Mutating a Minibinder Against a Bacterial DNA-Binding Protein

The target is a DNA-binding protein from the Terrabacteria group, or possibly one domain of it.

Target sequence: MGAREFTRGRRVVARLAHGGDLLEEIAAVAEEHGMRTAELRAIGALQAARLAFYDQSAHEYGEFAVDAPVELIGLLGNVSLKDGAIFVHAHATLAGHDGACVAGHVAPGCVVFAGELVLQELVGEPLEREFDEVTGLALWRDL

Starting binder sequence: NRVYRAAARLERHTQELAATVREVREKNGGGEPSKQQRNDILGLSYVVRSAAIRLLNAIEEASR

Every structure and outcome here is computed, with effects judged by comparing predicted interfaces, and nothing has been measured.

We begin with R5->M in the binder's first helix, where the arginine rests against the target's E32. If we were deciding whether to order this variant, should we expect better or worse binding? Better: predicted binding improves, and this becomes the working design. The methionine lies against both E31 and E32 of the target. The arginine had no salt bridge to lose, and a flexible, uncharged chain may fit better along the stems of these glutamates.

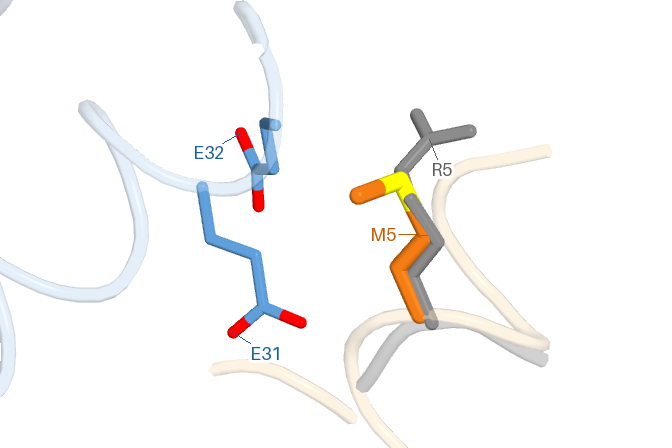
R5->M beside target E31 and E32, with the old side chain in gray, the new one in orange and target residues in blue. Throughout, dashed lines are the polar contacts of just the one model drawn; some don't hold up in repeat predictions, and the text doesn't count them.

The binder's A51, in the second helix, only grazes the target's E24. If A51->I were the only difference from the working design, would binding remain the same? No, it is predicted to fall sharply. The variant has no reliable placement on the target. An alanine with little contact can look like an invitation to add bulk, but there is probably no room here for a branched side chain.

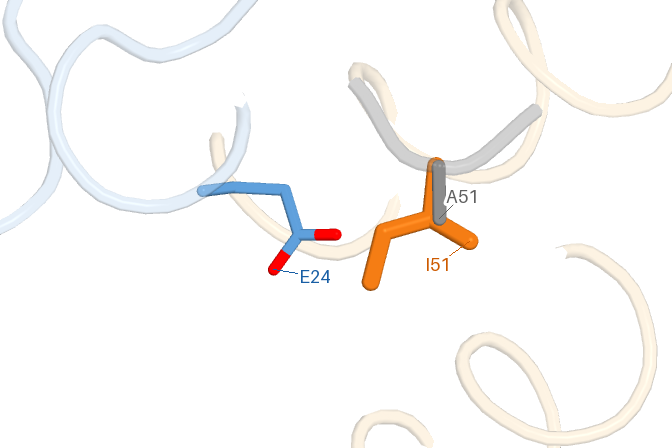
A51->I next to target E24.

Farther along that helix, the binder's N57 brushes the target's A17. Does N57->P reduce affinity? Yes, predicted affinity drops steeply. The proline makes no lasting contact with the target, but losing so faint a touch hardly explains the result. Proline lacks the backbone hydrogen that a helix needs, so it may distort the helix that carries much of the interface.

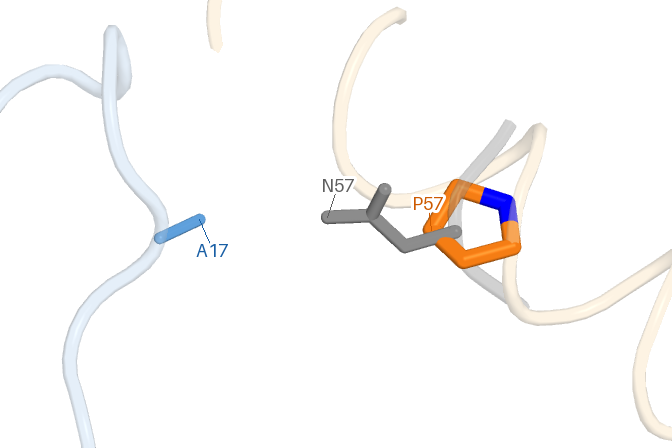
N57->P near target A17.

The binder's R9 forms salt bridges with the target's E24 and E31 and leans on A27, A28 and E31, while the binder's R49 just reaches G19 and V111. Is the design a worse binder after R9->K + R49->W? Yes, it is predicted to bind far worse, and no convincing complex emerges. Lysine keeps the charge but may fail to span two glutamates as arginine does, and tryptophan may crowd the surface. Either mutation could be responsible.

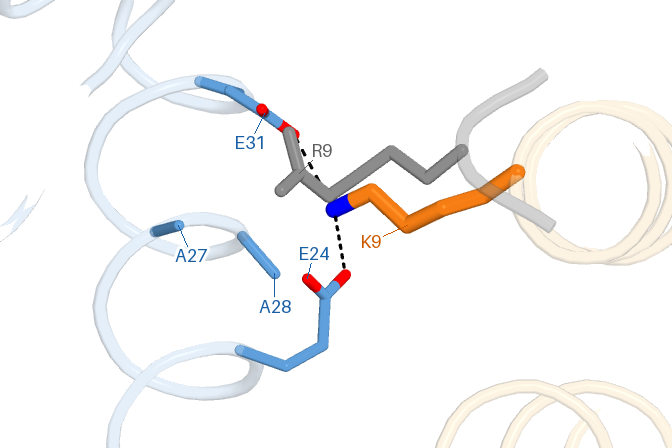
R9->K with target E24, A27, A28 and E31.

The binder's V47, in the second helix, sits against the target's E24. Would V47->L count as affinity maturation? No, predicted affinity stays flat, and we keep valine. The leucine meets P108 in a target loop instead of E24, apparently trading one modest contact for another.

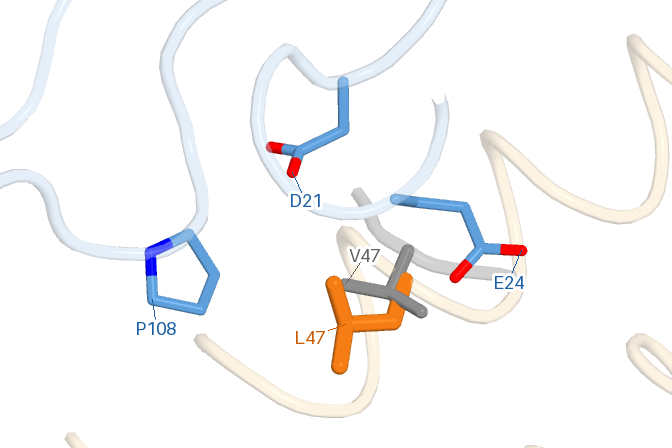
V47->L among target D21, E24 and P108.

Return to the binder's A51 and its light touch on the target's E24. Were the binder to carry A51->E, how would it fare? Likely far worse than the working design, with no dependable bound arrangement predicted. A new negative charge beside E24 could be repelled, but uncharged isoleucine also did badly, so lack of space is the simpler explanation for both.

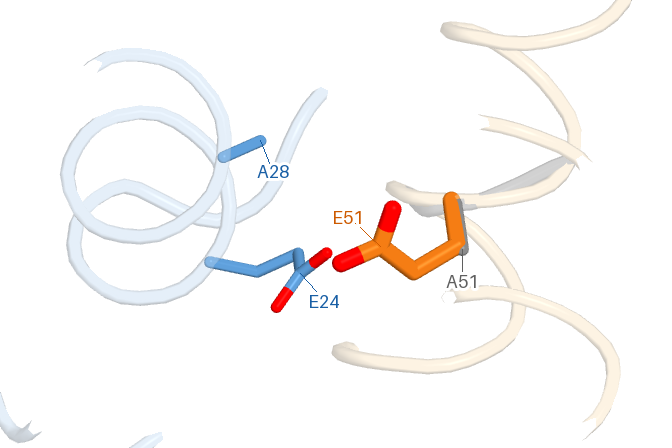
A51->E, laid onto the earlier design's pose, with target E24 and A28.

The binder's R54, in the second helix, makes salt bridges with the target's E25 and E32 and lies against E25 and A28. Should we expect an R54->F variant to bind better or worse? Much worse, according to the prediction, which cannot settle on how the two proteins meet. Phenylalanine offers bulk but nothing to pair with two acidic groups, so the lost salt bridges are a plausible cause.

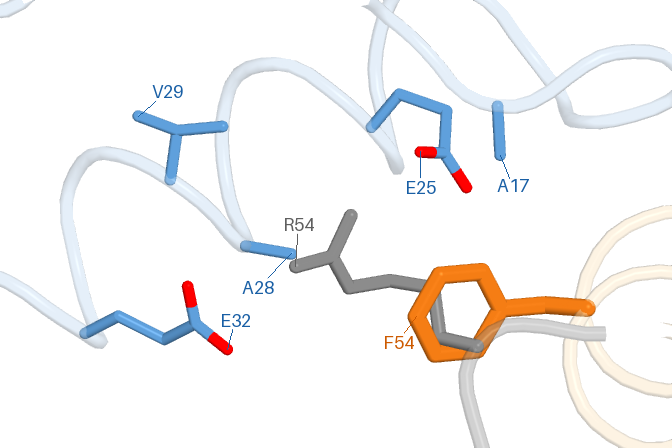
R54->F with target A17, E25, A28, V29 and E32.

Now take V47->F + L56->Q. The binder's V47 still rests on the target's E24, and its L56 has no consistent contact with the target. Would binding remain the same? No, it is predicted to increase, and both mutations join the working design. F47 reaches the target's D21, L23, E24 and P108, and the binder's N39 gains a contact with E63, while Q56 stays clear of the target. The ring may help by covering a patch that valine and leucine each reached only in part, though this round cannot separate its effect from that of Q56.

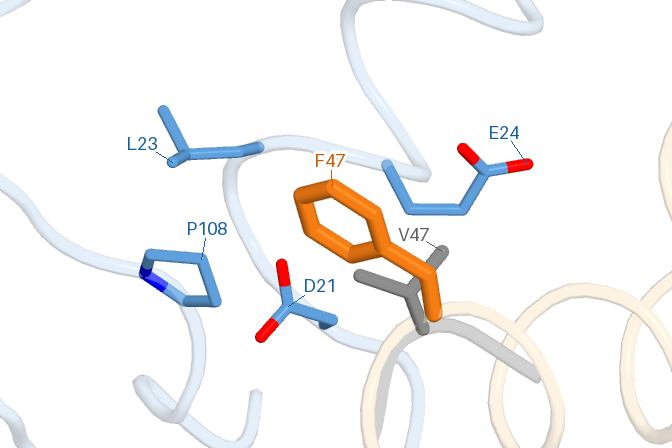
V47->F among target D21, L23, E24 and P108.

In the second helix, the binder's L42 lies against the target's R50, and its I53 against the target's G19. Does L42->H + I53->T reduce affinity? Yes, the predicted loss is large. H42 hardly reaches the arginine and T53 has no stable contact, although the binder's R54 gains some packing against E25. Both mutations make a nonpolar side chain more polar, which may loosen the fit, but their shares of the loss are unknown.

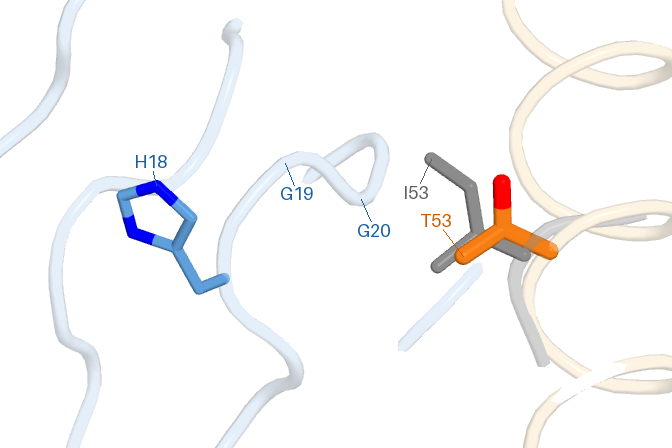
I53->T near target H18, G19 and G20.

The binder's F47 now covers the target's D21, L23, E24 and P108, and its A51 lies at the edge of E24. Is this a worse binder after F47->L + A51->L? Yes, far worse in the prediction, with no trustworthy position on the target. Leucine at 47 was tolerated earlier, though it may give up whatever the ring added. Suspicion falls more on position 51, where two other larger residues each did badly alone.

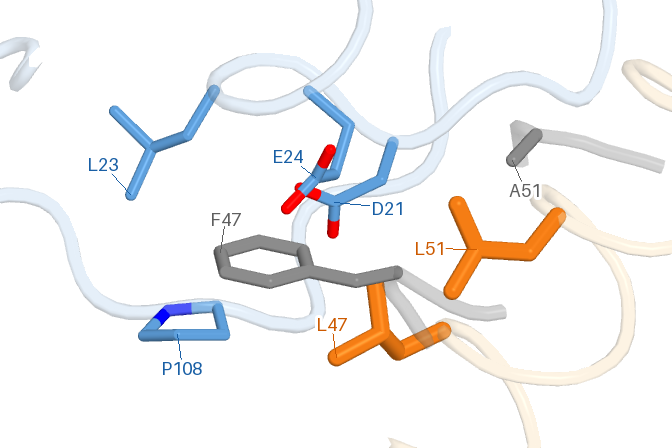
F47->L + A51->L with target D21, L23, E24 and P108.

The binder's E16, in the first helix, makes no sustained contact with the target. Would E16->Q mature affinity? No, computed affinity is about the same, and the mutation is not kept. The glutamine makes no sustained contact either. Removing a negative charge might seem useful against an acidic surface, but this one is probably too far away to matter.

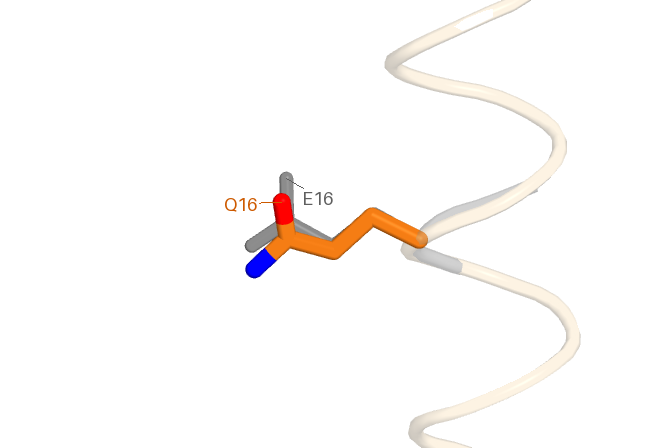
E16->Q, with no target residue close enough to be drawn.

The binder's R12 forms a salt bridge with the target's E31, while its R54 bridges E25 and E32 and touches A28. How would a binder carrying R12->H + R54->K fare? We should expect it to fall far below the working design. H12 loses hold of the target, and the binder's R9 no longer packs against E31. K54 keeps both salt bridges and the A28 contact. That points toward the weakened grip on E31, although it does not clear the lysine.

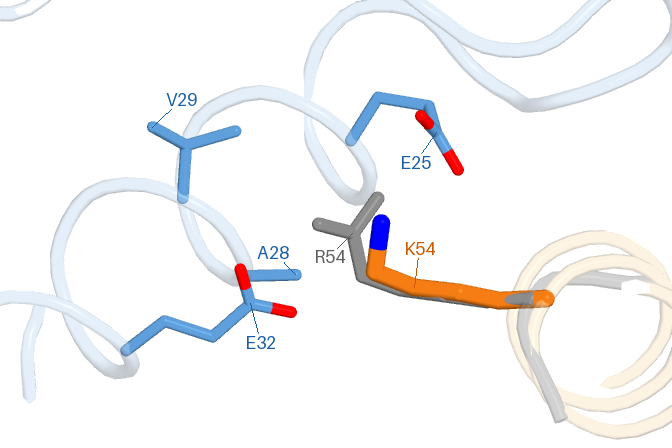
R54->K with target E25, A28, V29 and E32.

Consider N39->K + R54->P. The binder's N39 hydrogen bonds to the target's R50 and touches E63, and its R54 holds E25 and E32. Is binding better or worse? Predicted binding drops a long way. K39 still touches E63 but now hydrogen bonds to the backbone of the target's Y61, while P54 only skims E25. Elsewhere, the binder's M5 leaves E31, its L42 leaves the target's R50, and its Y46 shifts from V111 to the target's R50 and P108. Lost salt bridges and a proline within a helix could explain this, but the lysine's part is unknown.

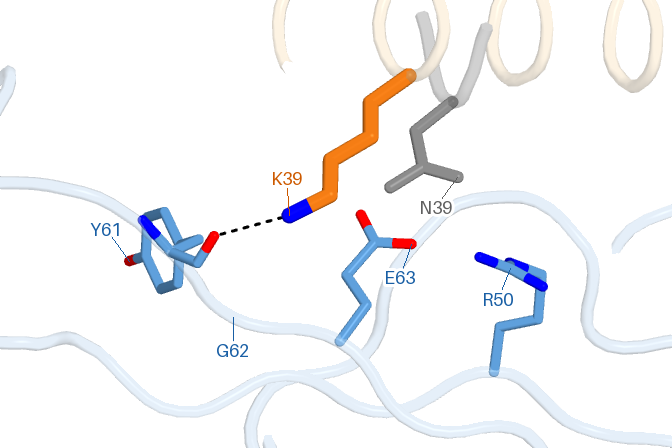
N39->K with target R50, Y61, G62 and E63.

The binder's Y46, in the second helix, lies over the target's G109 and V111, and its R54 still pairs with E25 and E32. With Y46->I + R54->H, would binding remain the same? No, a large decrease is predicted. I46 touches the target's D21, P108 and G109 but not V111. H54 keeps the A28 contact, with hydrogen bonds replacing the salt bridges. The binder also loses contacts from N39 to E63, L42 to R50 and S50 to G20. Mostly uncharged histidine may hold the glutamates less well, and losing the tyrosine ring may unseat the helix.

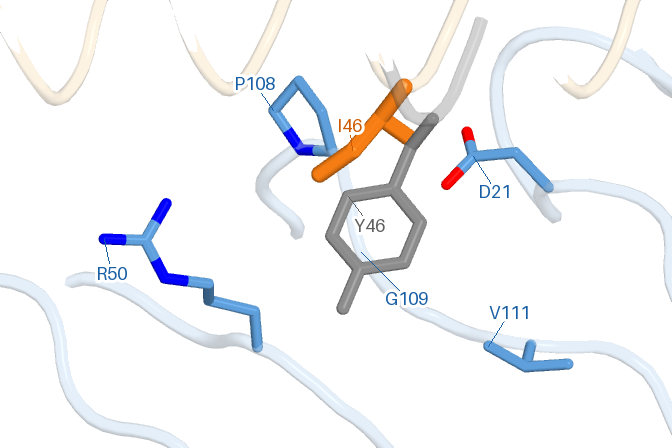
Y46->I with target D21, R50, P108, G109 and V111.

The binder's M5 spans the target's E31 and E32, and its L42 rests on the target's R50. Does M5->L + L42->F reduce affinity? Yes, predicted affinity is lower, though not drastically. L5 touches only E32, as the original arginine did. F42 still meets the target's R50, and the binder's R54 adds packing against E25. The lost E31 contact fits what we saw in the first round, but the phenylalanine may also contribute.

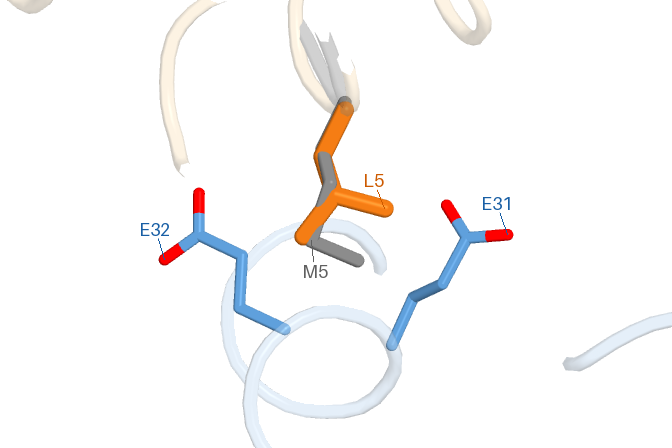
M5->L beside target E31 and E32.

The binder's S50 nestles against the target's G20, D21 and E24 and hydrogen bonds to the backbone of D21, while its R54 bridges E25 and E32. Is the design a worse binder after S50->H + R54->Y? Yes, it is predicted to bind much worse, and no credible docking is found. Histidine may be too large for the serine's niche, and tyrosine cannot form salt bridges. An aromatic ring at 54 was already costly alone, so we learn little about position 50.

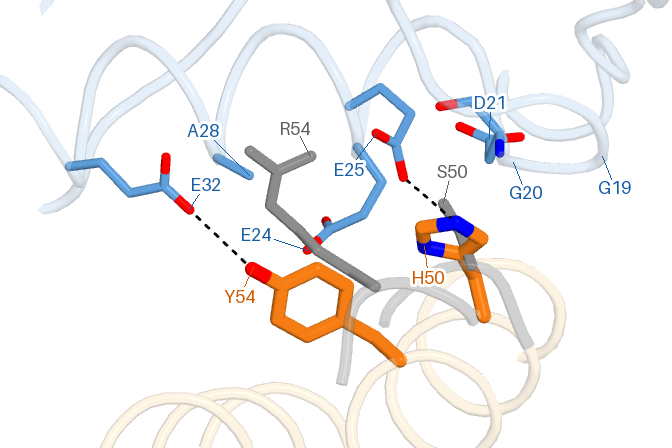
S50->H + R54->Y with target G19, G20, D21, E24, E25, A28 and E32.

The best design overall carries R5->M + V47->F + L56->Q. It is predicted to bind far better than the starting binder, and its interface is modelled with confidence.

Final binder sequence: NRVYMAAARLERHTQELAATVREVREKNGGGEPSKQQRNDILGLSYFVRSAAIRLQNAIEEASR

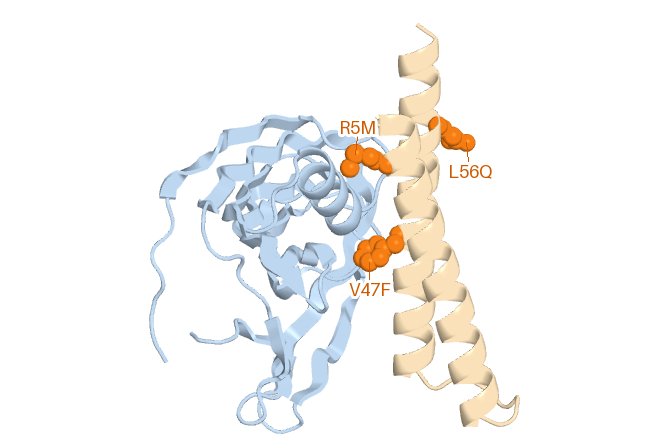
The whole final complex, with the target in pale blue, the binder in pale orange and the side chains that differ from the start as orange spheres.

So what does this target want? The predictions favor positive side chains facing its acidic helix: binder R2 at E32, R9 at E24 and E31, R12 at E31, and R54 at E25 and E32. The evidence is most direct for R54, the only one of these mutated alone. Beside them, the binder's H13 hydrogen bonds to E24, and methionine at 5 suits the packing along E31 and E32.

Around the target's loops, the predictions favor a close fit, with binder F47 across D21, L23, E24 and P108, Y46 over G109 and V111, and I53 against G19. The binder's small S50 and its R49 hydrogen bond to the loop backbone at D21 and G19, and its N39 and L42 meet the target's R50. These preferences are less certain, since they rest largely on modelled contacts and paired mutations.

The predictions argue against enlarging the binder's A51, putting proline in its second helix, or giving up the salt bridges to the target's glutamates.